# Designing a nanobody against a putative Se/S carrier protein

The target is the putative Se/S carrier protein-like domain-containing protein from Carboxydocella.

Target sequence: MIRELIKLKNFCCLVFSSAQQALAAEHIVDTRALPALIIPTPRIITASCGLSLKCRLEDEATVTAVLRAEGIEPEACYICTEGQLPVLKWKGT

Starting nanobody, numbered sequentially along the chain: QVQLQESGGGLVQPGGSLRLSCAASGSDLDISKMGWYRQAPGKQREPVAISYLFGLLEYAEPVKGRFTISRDNAQNKVYLQMNSLKPEDTAVYYCWLKVFRVPPGSWGQGTQVTVSS

This is the structural model for those sequences.
Amino acid sequence: MIRELIKLKNFCCLVFSSAQQALAAEHIVDTRALPALIIPTPRIITASCGLSLKCRLEDEATVTAVLRAEGIEPEACYICTEGQLPVLKWKGT
Amino acid sequence: QVQLQESGGGLVQPGGSLRLSCAASGSDLDISKMGWYRQAPGKQREPVAISYLFGLLEYAEPVKGRFTISRDNAQNKVYLQMNSLKPEDTAVYYCWLKVFRVPPGSWGQGTQVTVSS
Repeated sequence: MIRELIKLKNFCCLVFSSAQQALAAEHIVDTRALPALIIPTPRIITASCGLSLKCRLEDEATVTAVLRAEGIEPEACYICTEGQLPVLKWKGT
Repeated sequence: QVQLQESGGGLVQPGGSLRLSCAASGSDLDISKMGWYRQAPGKQREPVAISYLFGLLEYAEPVKGRFTISRDNAQNKVYLQMNSLKPEDTAVYYCWLKVFRVPPGSWGQGTQVTVSS
């Protein structure tokens, strides 16, 4: 599962407003075994923080819901597709 | 099971340097976080430096600019280069590894670092 996610080329990228927020999210993903992985923010995405969460398109809603329940609001979510510019899926409030 | 073998602690004078090493063996090491914690007498164990996947590194504030973590994924080793050592760095240093999304993490036996005149 995680090794498949590492190789995945079409994914959702959750960006955060600070490194502190991103690492708190990584901790939740790790301890709750969510289907997401911390990565360096793709350089073509302009974000407040250089750390992001990568997940499958179908898993994004579940991952975001758990993060929000823990008090973490991602800055935005992008859809990353190999060979294309990232597409904004949503912005956090 | 993951097993951790530490080395490199010792006694040094203020301003000196030490390099800690930790060798890991076991399964799923390619999807693991590795790093160092320390525990000074009378204090709680605290993170010092952690190497996440993809070369992402995080340092505790008191050690930024003085300590450097590095990782050899081919040999499953992690290193802590400690420069400009201060008496406040005196502690038992523990190697730590956690396979991502698999509790619990694993601890080394600890190695003593003592910085004094």

All structures and binding outcomes here come from computation, not measurement.

## CDR3 and CDR2 around target Leu37

What happens with arginine in place of the binder's Phe100?

Result: Predicted binding is much weaker, so the starting design remains the incumbent, or best so far. Phe100 rests against target Ile2, Asp30 and Leu37, whereas the mutant has no reliable modelled placement. The two hydrophobic neighbours probably suit a ring better than a charge.

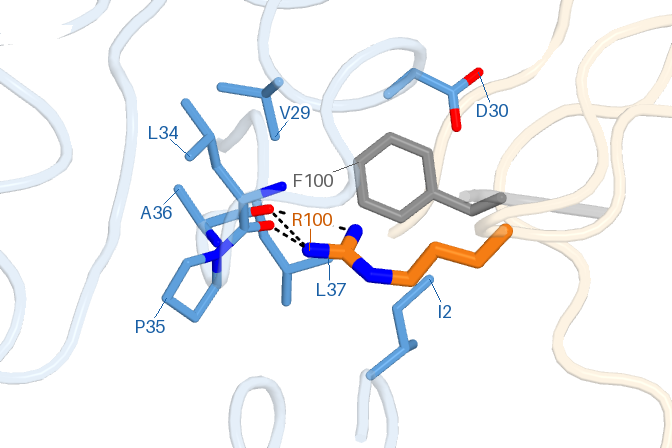
Arginine (orange) in place of binder Phe100 (gray), with target residues in blue, including Ile2, Asp30 and Leu37. In every panel, a dashed line is a polar contact in that particular model; the text counts only contacts that most of the models share.

How does phenylalanine in place of binder Leu53 fare?

Result: The mutation is predicted to destabilize the complex greatly. Leu53 only grazes target Leu37, yet no convincing pose emerges with phenylalanine. Side-chain shape may matter, but so light a contact explains little.

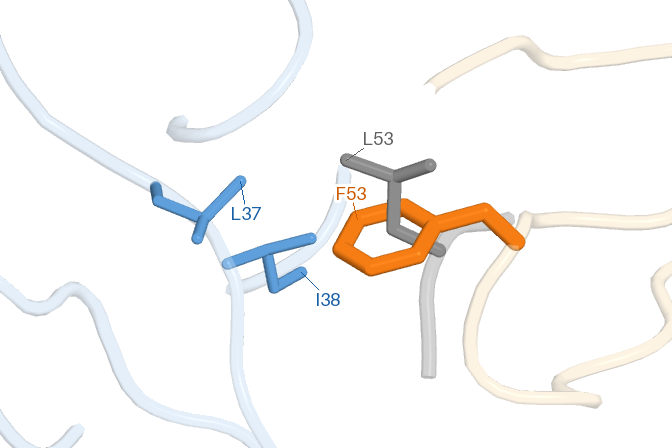
Phenylalanine in place of binder Leu53, with target Leu37 and Ile38.

## The target helices around Arg3 and Asp30

What does serine in place of the binder's Asp30 do?

Result: Predicted binding falls sharply. The aspartate forms a salt bridge with target Arg3, and the mutant cannot be placed with confidence. Serine can form hydrogen bonds but lacks the negative charge that probably matters here.

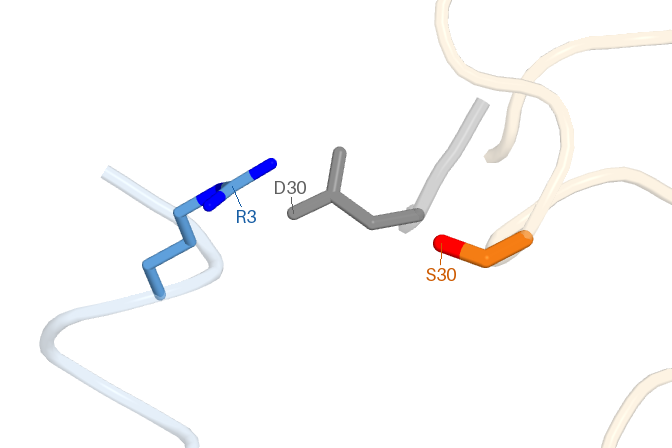
Serine in place of binder Asp30, with target Arg3.

What about tyrosine in place of binder Asp30?

Result: This mutant is predicted to bind far more weakly, and its pose is uncertain. An aromatic ring can stack against arginine, but that apparently cannot substitute for the salt bridge to target Arg3.

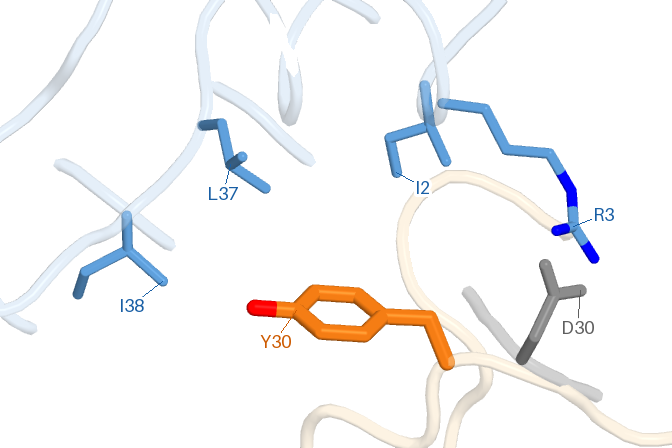
Tyrosine in place of binder Asp30, with target Ile2, Arg3, Leu37 and Ile38.

How does the complex respond to glutamate in place of binder Lys98?

Result: A large destabilization is predicted. Lys98 lies against the target's Asp30 and pairs with its charge, while the mutant yields no dependable pose. Reversing the charge likely turns attraction into repulsion.

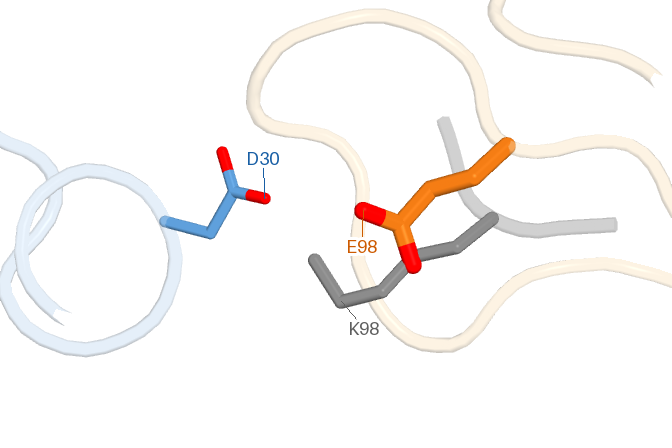
Glutamate in place of binder Lys98, with target Asp30.

What follows from glutamate in place of binder Ile31?

Result: Predicted binding is far weaker. Ile31 nestles against target Ile2 and Arg3, but the mutant's placement is unresolved. Although glutamate could in principle pair with the arginine, this spot seems to need nonpolar packing.

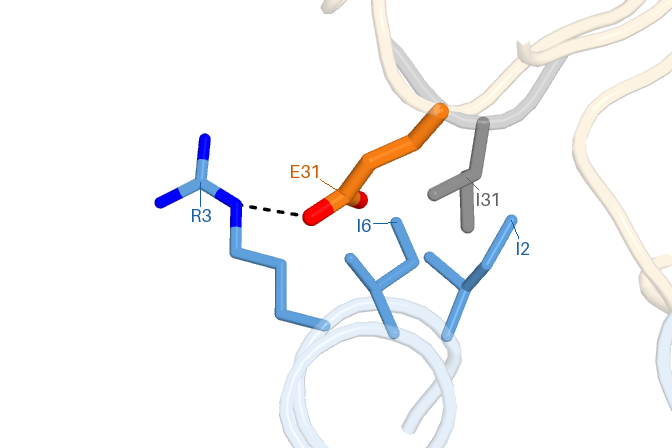
Glutamate in place of binder Ile31, with target Ile2, Arg3 and Ile6.

How does tryptophan in place of binder Asp30 compare with the incumbent?

Result: It is predicted to destabilize the complex severely, leaving no trustworthy pose. Serine, tyrosine and tryptophan differ widely in size, so their shared inability to form a salt bridge with target Arg3 is the likeliest cause.

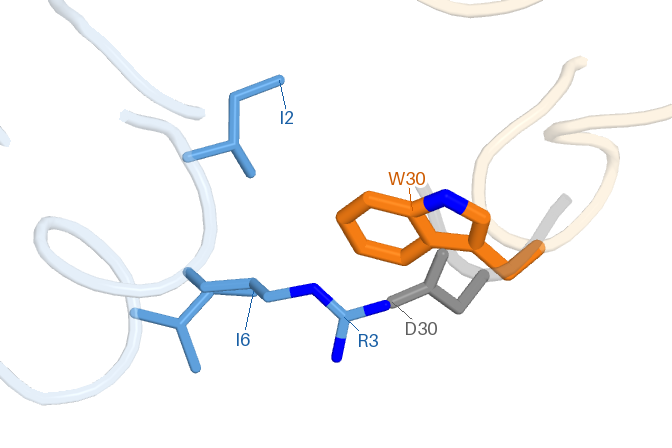
Tryptophan in place of binder Asp30, with target Ile2, Arg3 and Ile6.

## Along the target from Leu23 to Leu34

What is the effect of tyrosine in place of binder Val102?

Result: Predicted binding is weaker. Valine brushes target Asp30, while tyrosine finds no consistent partner. The ring adds bulk without adding packing, though the contacts do not fully explain the loss.

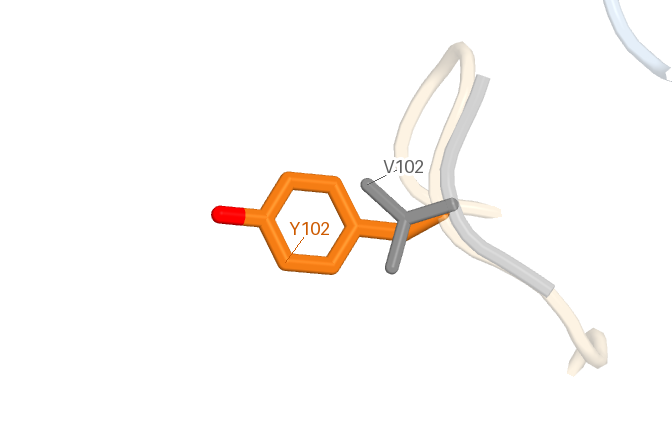
Tyrosine in place of binder Val102, with no target residue close enough to be drawn.

What changes with isoleucine in place of binder Tyr52?

Result: Predicted binding is essentially unchanged, and the incumbent keeps its tyrosine. The ring sits against target Leu23 and Glu26, whereas isoleucine only skims those residues and Ile38. A smaller hydrophobic side chain seems to be enough.

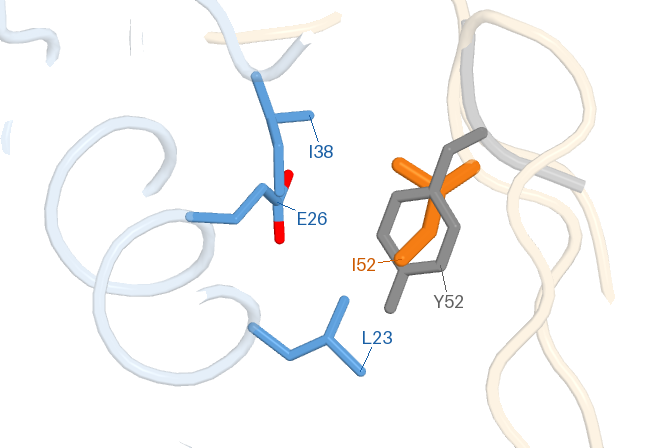
Isoleucine in place of binder Tyr52, with target Leu23, Glu26 and Ile38.

What happens with leucine in place of binder Arg101?

Result: The mutation is predicted to stabilize the complex, and this mutant becomes the incumbent. Leucine keeps the packing against target Ile2, Ala33 and Leu34, along with the hydrogen bond from its own backbone to target Asp30. Arginine's hydrogen bonds to the backbone of Ala33 and Leu34 disappear, as does binder Phe100's packing against target Asp30. Matching a nonpolar patch with a nonpolar side chain plausibly outweighs those losses.

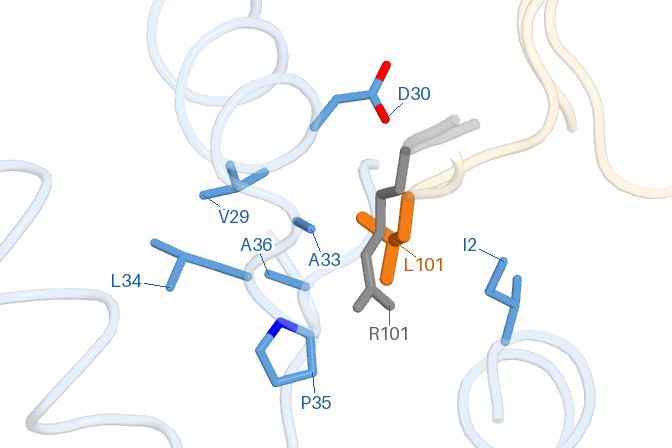
Leucine in place of binder Arg101, with target Ile2, Asp30, Ala33 and Leu34.

## CDR2 across the target strands and neighbouring helices

With Leu101 carried forward, what does valine in place of binder Leu53 do?

Result: Predicted binding becomes much weaker. In the incumbent, Leu53 leans on target Ile6, but valine makes no lasting contact. Binder Leu101 also loses its packing with target Ile2, although binder Phe100 gains contact with target Asp30 and Ala36. A change of shape here may shift how the binder sits.

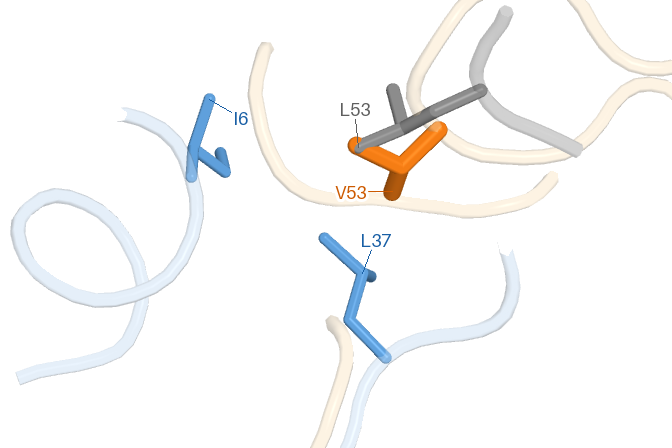
Valine in place of binder Leu53, with target Ile6 and Leu37.

How does leucine in place of binder Phe54 fare?

Result: It is predicted to destabilize the complex. Phenylalanine covers target Leu37, Ile39 and Pro40, while leucine makes only glancing contact with Ile6, Leu37 and Ile39. Binder Leu53 gains packing against target Leu37, but binder Leu101 loses it against target Leu34. The broad ring probably fills this hydrophobic surface better.

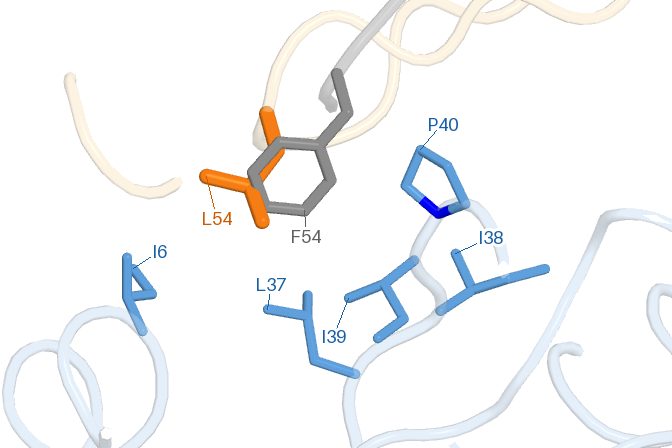
Leucine in place of binder Phe54, with target Ile6, Leu37, Ile39 and Pro40.

What comes of glutamine in place of binder Glu58?

Result: Predicted binding is stronger, and Gln58 joins Leu101 in the incumbent. Both glutamate and glutamine rest on target Leu23, so the contacts do not explain the gain. A neutral amide may be easier than a carboxylate to shield from water beside leucine.

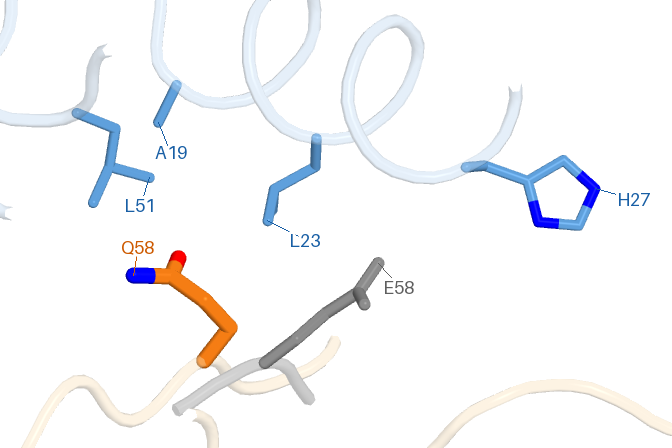
Glutamine in place of binder Glu58, with target Ala19, Leu23, His27 and Leu51.

What is the effect of isoleucine in place of binder Leu56?

Result: A more stable complex is predicted, so the incumbent also takes Ile56. Either side chain fits against target Ile38, Ile39, Pro40 and Leu51. With the partners unchanged, one possibility is that branching nearer the backbone gives a snugger fit.

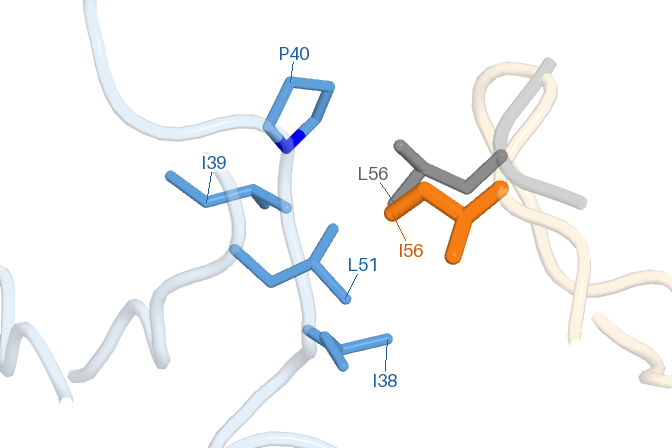
Isoleucine in place of binder Leu56, with target Ile38, Ile39, Pro40 and Leu51.

With Ile56 and Gln58 now present, how does valine in place of binder Leu53 fare?

Result: Predicted binding is again far weaker. Leucine lightly touches target Ile6 and Leu37, while valine settles against Leu37, and binder Leu101 gains contact with target Pro35. These contacts do not account for the drop. Since phenylalanine also fares badly here, leucine's particular shape may support the CDR2 loop.

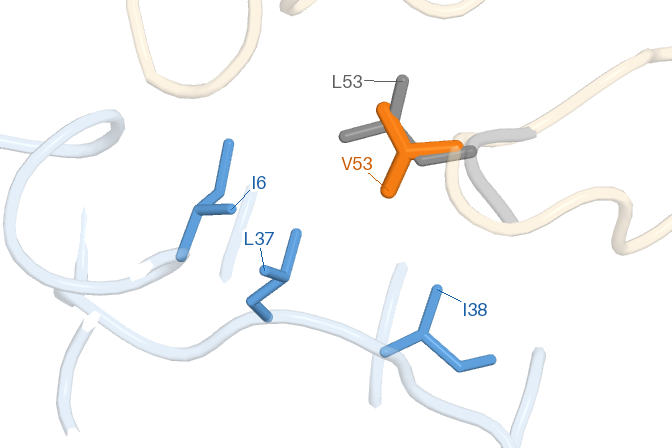
Valine in place of binder Leu53, with target Ile6, Leu37 and Ile38.

What does lysine in place of binder Tyr52 do?

Result: The mutation is predicted to destabilize the complex, and the incumbent stays. Tyrosine lies against target Leu23, Glu26 and Ile38. Lysine keeps only Glu26, adding a salt bridge to it. Target Asp30 loses both its salt bridge with binder Lys98 and its hydrogen bond with the backbone of binder Leu101. The losses seem to outweigh the new bridge and the added packing of binder Ile31 and Leu53 against target Ile6, and of binder Phe100 against target Leu5.

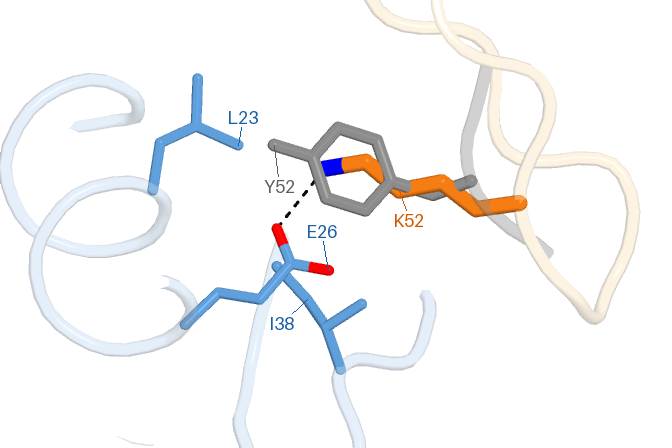
Lysine in place of binder Tyr52, with target Leu23, Glu26 and Ile38.

## The whole interface

The best design has isoleucine in place of Leu56, glutamine in place of Glu58 and leucine in place of Arg101. Its predicted binding is much stronger than the starting design's, and its interface is modelled with confidence.

Final sequence: QVQLQESGGGLVQPGGSLRLSCAASGSDLDISKMGWYRQAPGKQREPVAISYLFGILQYAEPVKGRFTISRDNAQNKVYLQMNSLKPEDTAVYYCWLKVFLVPPGSWGQGTQVTVSS

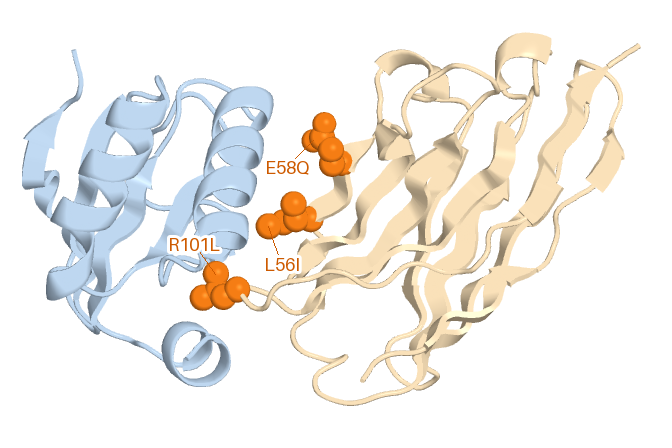
The final complex, with the target pale blue, the binder pale orange and side chains that differ from the start as orange spheres.

The predictions favor complementary charges on the target's helices. Binder Asp28 and Asp30 pair with target Arg3, binder Lys33 with target Glu26 and Asp30, and binder Lys98 with target Asp30. The roles of Asp28 and Lys33 rest on modelled contacts alone.

Elsewhere they favor well-fitted hydrophobic side chains on the binder: phenylalanine at 54 and 100, isoleucine at 31 and 56, and leucine at 53 and 101. Position 58 does better with neutral glutamine than with glutamate, and position 52 accepts tyrosine or isoleucine.

They argue against removing the binder's charge at 30, reversing it at 98, or introducing one at 31, 52 or 100. They also disfavor a smaller side chain at 54, a bulky ring at 102, and even seemingly conservative replacements for Leu53.